The target is a bacterial plasmid stabilization protein.

Target sequence: MRLAWQSQAKVEFVEALKYYRDQAGLDIARDFNQATMQAAQRLLDYPEMGAQTGHGARRFVLHDYPYTLVYRVMPETIIIVAVAHHSRRPGYWAGRR

Starting antibody Fv, with heavy chain (HC) and light chain (LC) each numbered sequentially: VH: DVQLKQSGPGLVQPSQSLSITCTVSGFSLTDYAVHWVRQSPGKGLEWLGVIFMGDLTFYNAAFISRLTISKDNSKSQVFFKMNSLQANDTGIYYCGRAESRAAMAYWGQGTSVTVSS VL: DIQMTQTTSSLSASLGDRVTISCRASQDIENYLNWYQQKPDGTVKLLIYYTDKLQSGVPSRFSGSGSGTDYSLTISNLEQEDIATYFCQQSVKTPFTFGGGTKLEIK

Structure prediction before any mutation:
Amino acid sequence: MRLAWQSQAKVEFVEALKYYRDQAGLDIARDFNQATMQAAQRLLDYPEMGAQTGHGARRFVLHDYPYTLVYRVMPETIIIVAVAHHSRRPGYWAGRR
Amino acid sequence: DVQLKQSGPGLVQPSQSLSITCTVSGFSLTDYAVHWVRQSPGKGLEWLGVIFMGDLTFYNAAFISRLTISKDNSKSQVFFKMNSLQANDTGIYYCGRAESRAAMAYWGQGTSVTVSS
Amino acid sequence: DIQMTQTTSSLSASLGDRVTISCRASQDIENYLNWYQQKPDGTVKLLIYYTDKLQSGVPSRFSGSGSGTDYSLTISNLEQEDIATYFCQQSVKTPFTFGGGTKLEIK
């Protein structure tokens, strides 16, 4: 099972990292990165643990941060479709493939 | 223009609470964190805490038992409340906004707080 | 907590001088070192962030340098308006601690 990131999800992840780096300093940004990567690893180990959210996708809420990983399960790949801040409109990522 | 304007009392009796409102303009509290710093004769500049987008807060451990930071995004207001003030809490209290690397690029005008003995 | 030390609490210099203010951290702060100016009226202004990045609107006679635990602020061609107290601050991890300040006076 492999991990892949849709291009807009990469942008969202980098923007979140820059936000925490610039607003909260180096260590909080590193902790956000680690929390995100640990969540992605859980999805690789347990692809169906996230709740179904329509459009063939599932969602997994990060424990300590107001972000959700939106992902799709393919035969040998977990595709991260969005790194969605909780203030975003539900389903804004739906057009991403 | 980015501005942070502070209100709140200047004189506080011992054991009472300090409340300061920081009203921001030129940016949204949904996009930026607000930090709190004080300056006192005994300890100089001290970072007190921060509130982020999504209401996540971090506090200096020395103050966590008596400090609460909250906000109202629709009113562009951040609220600072510190309980059980003592004489060594006398100082100037600032709110501020970081731009890069958590450096406070914008500062409120400060609230002078005197805790009478 | 990361301790920030400015061993020089007060410094006198002449107009036109080059002045260097030192700051030391109790551990590596990975260039997350910021400098602030506090004028006698209490106004605080960011000068330098991330060791050597000049904040917008700050005169180019201000510069920063350093790495690891040792950092410096340099003011070239000292001017009357530079009478102030200068503080360093680390922004690696909370609490974002400040140095004790260096008060700069003109002879």

All structures and binding effects here are computed, and it would take experiments to confirm them.

The first design swaps L to K at HC position 56 and Y to K at LC position 32, and it looks like a far worse binder than the starting antibody in the predictions. HC L56 in CDR-H2 rests against target Y65, and LC Y32 in CDR-L1 lies against target R21, G25 and L26. The variant has no reliable modelled pose. Lysine may be a poor substitute at these partly nonpolar contacts, but either swap could be responsible. The starting antibody remains the current lead.

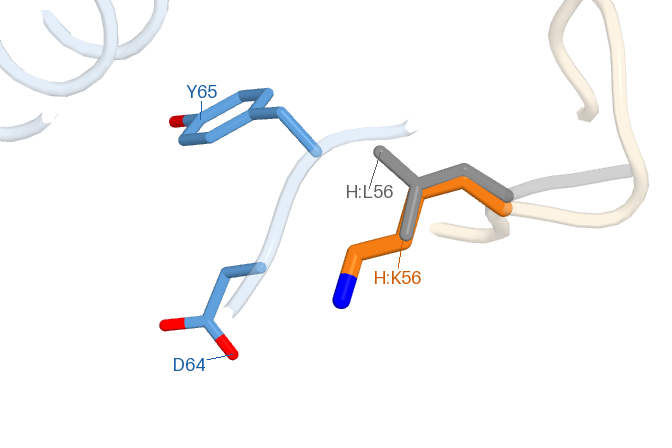
L to K at HC position 56, overlaid on the earlier pose near target D64 and Y65, with the old side chain gray, the new one orange and target residues blue. The close-ups each come from a single predicted structure, whose polar contacts are dashed; a bond that most other predictions lack is treated as absent in the text.

Next come E to Q at LC position 30 and Y to E at LC position 32, and the predicted verdict is inconsequential. LC Q30 still touches target L26 and replaces the salt bridge to target R30 with a hydrogen bond. LC E32 keeps L26 but loses R21 and G25. Neither the salt bridge nor the ring seems indispensable, although the swaps could offset each other. Neither is kept.

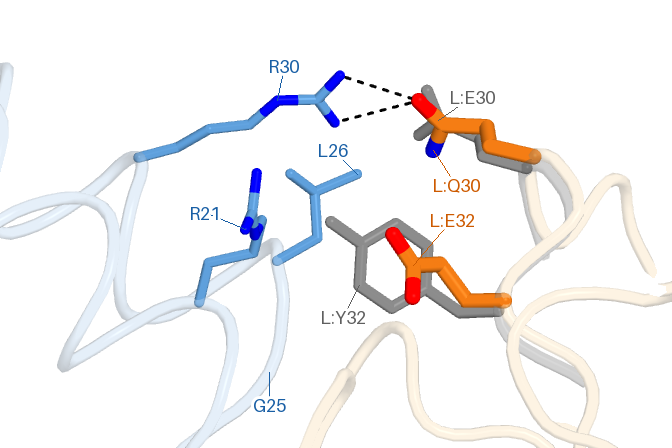
E to Q at LC position 30 and Y to E at LC position 32, with target R21, G25, L26 and R30.

With R to P installed at HC position 101, the antibody is predicted to be a far inferior binder. HC R101 in CDR-H3 lies against target R21, despite their like charges, and its backbone hydrogen-bonds to target D22. The variant cannot be placed with confidence. Proline has no amide hydrogen and restricts the backbone, so it probably disrupts that bond or the loop's shape. The lead stands.

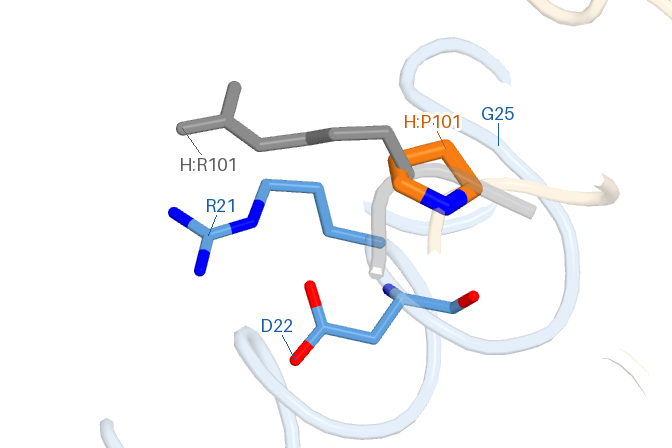
R to P at HC position 101, with target R21, D22 and G25.

Swapping M to R at HC position 53 gives what looks, by computation, like a far better binder than the current lead. The methionine, in CDR-H2, touches target Y19, Y67 and H85 and makes a backbone hydrogen bond to Y19. Arginine keeps both kinds of contact with Y19 and adds a salt bridge to target E15 and a hydrogen bond to Y67. Its long stem and charged tip likely suit a site where aromatic rings sit beside an acid. This design becomes the current lead.

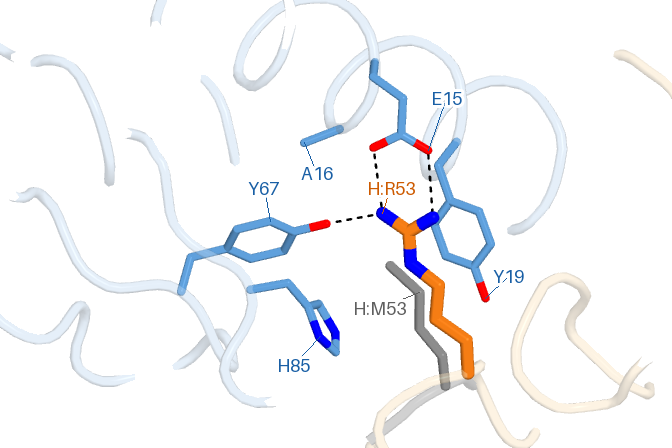
M to R at HC position 53, with target E15, A16, Y19, Y67 and H85.

For G to W at HC position 54 with K to D at LC position 93, the computed verdict is strongly detrimental. HC G54 only grazes target H85, whereas tryptophan hydrogen-bonds to it and spreads over target Y19, Y20, P66 and Y67. In CDR-L3, however, LC D93 puts a negative charge against target D27, where lysine was. Repulsion or crowding may outweigh the added contact, and both swaps are dropped.

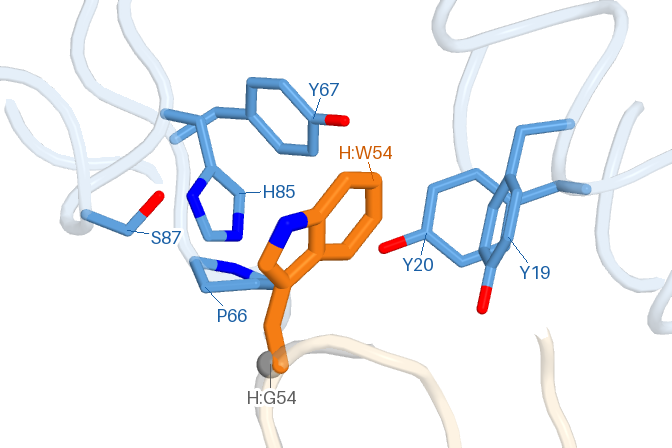
G to W at HC position 54, with target Y19, Y20, P66, Y67, H85 and S87.

With R to Y at HC position 101, we expect a roughly equivalent binder. Tyrosine removes the like-charge pairing with target R21 while still leaning on that residue and keeping the backbone bond to target D22. Taken with the proline result, this suggests that the backbone matters more here than the charge. The lead keeps its arginine.

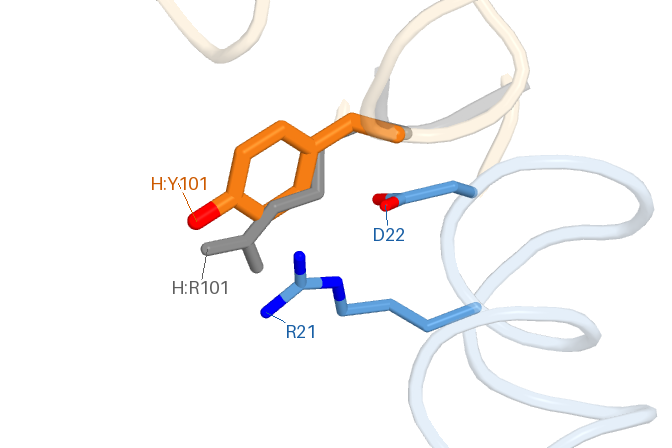
R to Y at HC position 101, with target R21 and D22.

The next design combines Y to S at HC position 32, H to D at HC position 35, Y to R at LC position 32 and K to R at LC position 93, and it looks like a far worse binder in the model. No dependable pose emerges. In the lead, HC Y32 only brushes the target and LC K93 meets target D27, while HC H35 hydrogen-bonds to the backbone of target Q23. Aspartate may be unable to replace that bond, and LC R32 could be repelled by target R21. None of these swaps is kept.

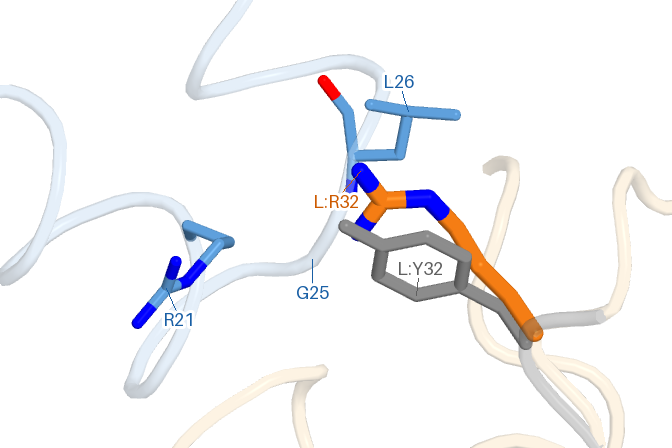
Y to R at LC position 32, overlaid on the earlier pose near target R21, G25 and L26.

For F to W at HC position 52, R to V at HC position 53, K to H at LC position 93 and F to A at LC position 96, the predicted verdict is severely detrimental. The pose is again uncertain. Valine cannot reproduce the polar bonds of HC R53 to target E15 and Y67. Target A24 is also likely to be affected, since one ring touching it, HC F52, grows while another, LC F96, disappears. The causes cannot be separated, and the lead is unchanged.

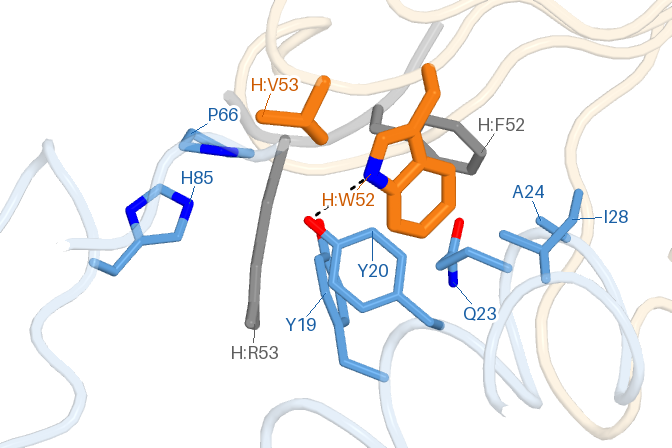
F to W at HC position 52 and R to V at HC position 53, with target Y19, Y20, Q23, A24, I28, P66 and H85.

With R to W at HC position 53, S to K at HC position 100, R to W at HC position 101 and Y to H at LC position 32, a far inferior binder is predicted. HC W53 sits against target Y19, Y67 and H85 without any of arginine's polar bonds, and LC H32 loses target G25. HC K100 scarcely reaches target D22, and HC W101 preserves the old contacts. The loss at HC position 53 is a plausible cause, though not an isolated one. The design is set aside.

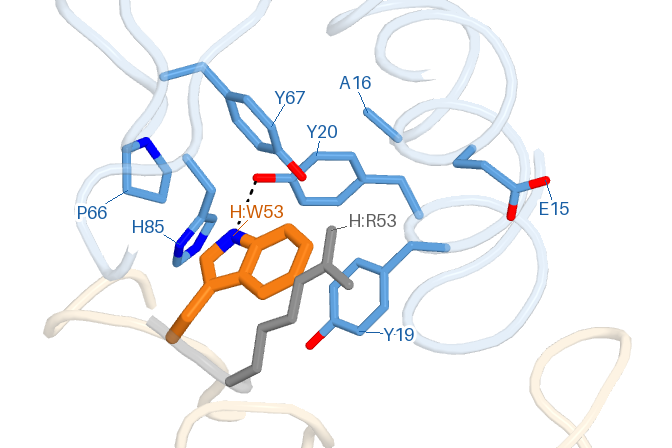
R to W at HC position 53, with target E15, A16, Y19, Y20, P66, Y67 and H85.

A design with HC swaps of Y to F at position 32, R to K at position 53, G to D at position 54 and L to F at position 56 looks like a worse binder than the current lead when modelled. HC F32 stays peripheral, HC D54 gains a hydrogen bond to target H85, and both HC D54 and HC F56 reach target P66. HC K53 holds target Y19 but misses E15 and Y67. Positive charge alone may therefore be insufficient without arginine's reach and branched tip, though the other swaps could contribute. The lead stays.

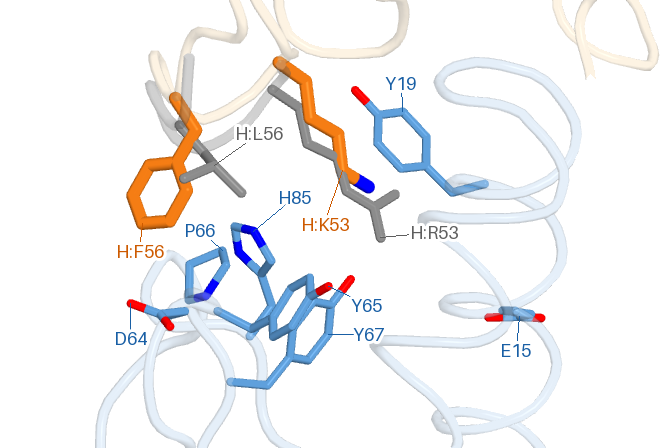
R to K at HC position 53 and L to F at HC position 56, with target E15, Y19, D64, Y65, P66, Y67 and H85.

For S to T at HC position 100, the computed verdict is inconsequential. Serine hardly meets target D22, while threonine hydrogen-bonds to it. Such a bond may gain little if it merely replaces one to water. The swap is not adopted.

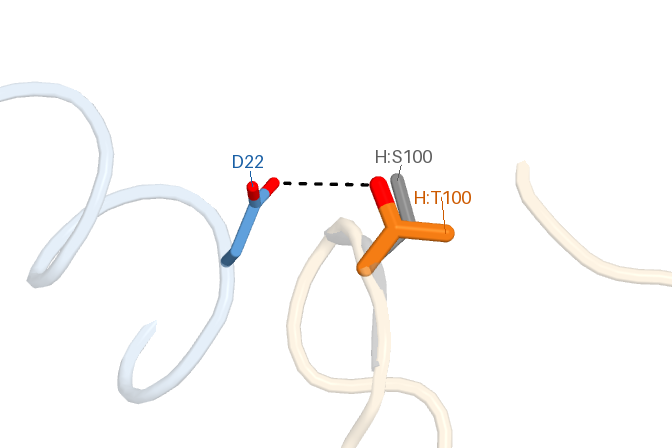
S to T at HC position 100, with target D22.

With H to N at HC position 35, Y to I at LC position 32, V to F at LC position 92 and T to F at LC position 94, the antibody is expected to be a much inferior binder. It has no trustworthy pose. In the lead, LC V92 makes backbone-to-backbone hydrogen bonds with target L26 and D27, and LC T94 skims target I28. New rings could crowd this close approach, and HC N35 may miss the backbone of target Q23. All are discarded.

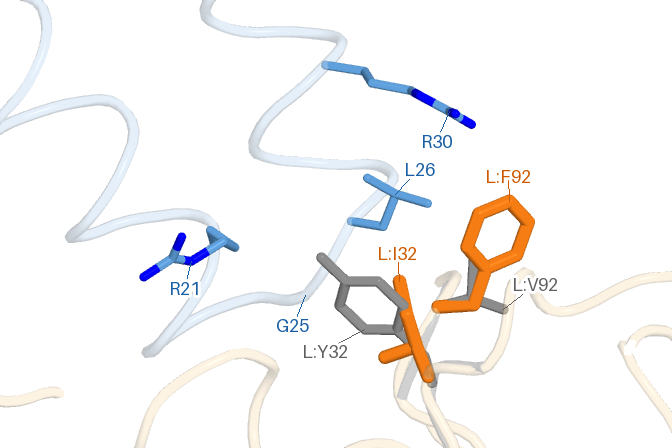
V to F at LC position 92 and Y to I at LC position 32, overlaid on the earlier pose near target R21, G25, L26 and R30.

The variant with A to G at HC position 33 looks like a worse binder in the predictions. This CDR-H1 residue keeps its backbone hydrogen bond to target Q23, but HC R53 loses its salt bridge to target E15. Removing the methyl group may let the neighboring loops shift in this particular setting, and a new contact between HC L56 and target Y20 apparently does not compensate. The lead keeps alanine.

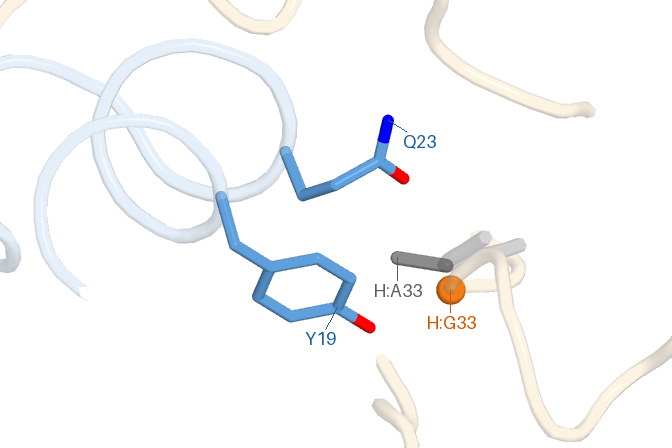
A to G at HC position 33, with target Y19 and Q23.

For D to E at HC position 31 with A to F at HC position 102, the predicted verdict is detrimental. HC position 31 stays marginal to target Y19. HC F102 keeps the backbone bond to target D22 and touches Q23 as well as A24, but LC V92 loses its hold on target L26, and LC Y32 leaves target G25. The ring may be nudging the light chain away. Neither swap is carried forward.

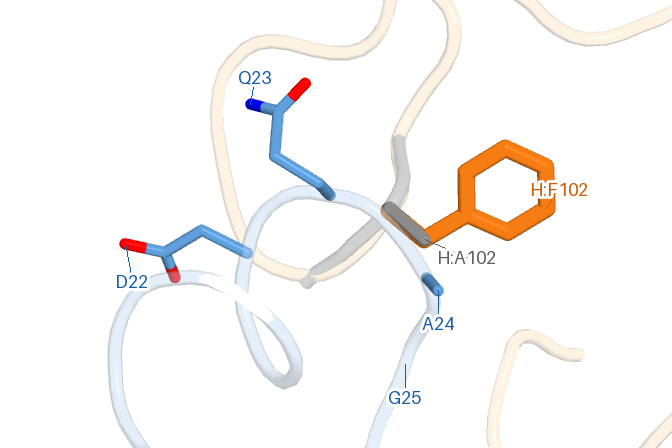
A to F at HC position 102, with target D22, Q23, A24 and G25.

With F to L at HC position 52 and R to Y at HC position 101, the model predicts a superior binder. HC L52 keeps target Y19 and A24 and adds Y20, while HC Y101 retains the contacts with target R21 and D22. Since the tyrosine swap alone makes little difference, leucine probably supplies the gain, perhaps by fitting the target helix more closely than a flat ring. Both swaps enter the current lead.

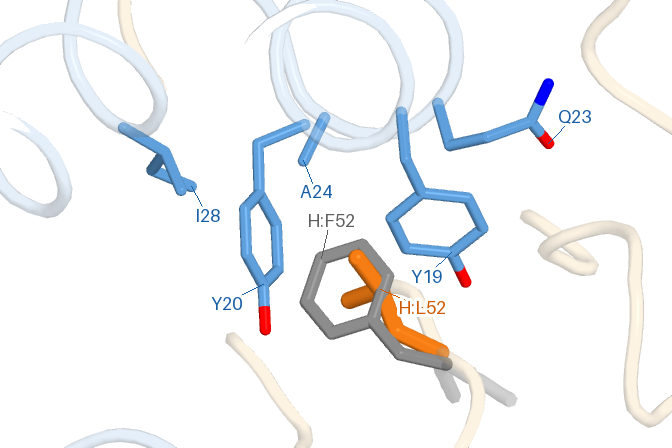
F to L at HC position 52, with target Y19, Y20, Q23, A24 and I28.

The design with HC swaps of A to G at position 33, T to K at position 57, S to T at position 100 and Y to R at position 101 looks, by computation, like a better binder than the current lead. HC T100 hydrogen-bonds to target D22, HC R101 again lies against target R21, and HC K57 makes no lasting contact. HC G33 keeps its backbone bond to target Q23, and this time the E15 salt bridge survives. HC L56 gains target Y20 as HC L52 lets go of Y19. These contacts do not clearly explain the gain, and no single swap can be credited. All are carried into the new lead.

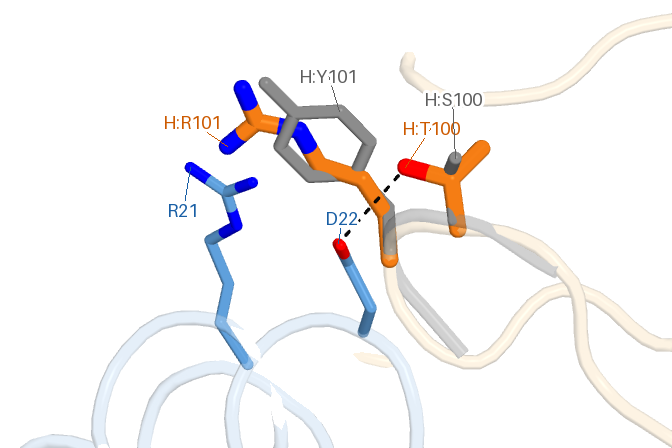
Y to R at HC position 101 and S to T at HC position 100, with target R21 and D22.

For V to I at LC position 92, the predicted verdict is inconsequential. Isoleucine keeps the backbone bonds to target L26 and D27 and still rests on L26, although LC E30 slips off that residue. A similar branched side chain seems to serve equally well, and valine stays.

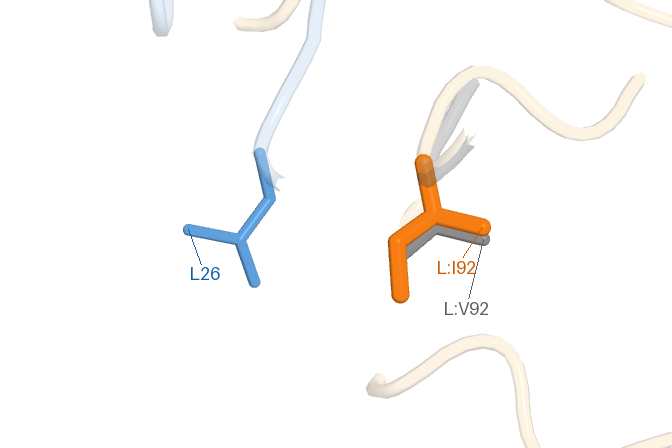
V to I at LC position 92, with target L26.

The best design overall is thus the current lead, predicted to bind far better than the starting antibody. It differs only in the HC: A to G at position 33, F to L at 52, M to R at 53, T to K at 57 and S to T at 100.

Final sequence: VH: DVQLKQSGPGLVQPSQSLSITCTVSGFSLTDYGVHWVRQSPGKGLEWLGVILRGDLKFYNAAFISRLTISKDNSKSQVFFKMNSLQANDTGIYYCGRAETRAAMAYWGQGTSVTVSS VL: DIQMTQTTSSLSASLGDRVTISCRASQDIENYLNWYQQKPDGTVKLLIYYTDKLQSGVPSRFSGSGSGTDYSLTISNLEQEDIATYFCQQSVKTPFTFGGGTKLEIK

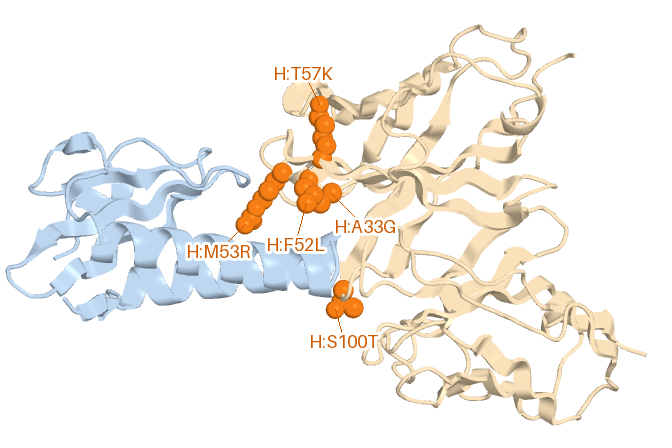
The whole final complex, with the target pale blue, the binder pale orange and side chains that differ from the start as orange spheres.

For this target, the predictions favor a binder that grips the stretch from E15 to R30 and reaches across to Y65, Y67 and H85. The clearest preference is for arginine at HC position 53, which lies on target Y19 and bonds to E15 and Y67. Around it, the favored design has leucines at HC positions 52 and 56 against target Y20, and phenylalanines at HC position 58 and LC position 96 against target I28 and A24, respectively.

Much of the remaining interface depends on backbone hydrogen bonds: HC positions 33, 35 and 98 with target Q23, HC positions 101 and 102 with target D22, and LC position 92 with target L26 and D27. The predictions accept arginine or tyrosine at HC position 101 and valine or isoleucine at LC position 92, while glycine at HC position 33 depends on its context. They argue most clearly against proline at HC position 101. Combined swaps also suggest, less firmly, avoiding replacement of HC H35, bulky rings at HC position 102 or LC position 92, a positive charge at LC position 32 and an acid facing target D27.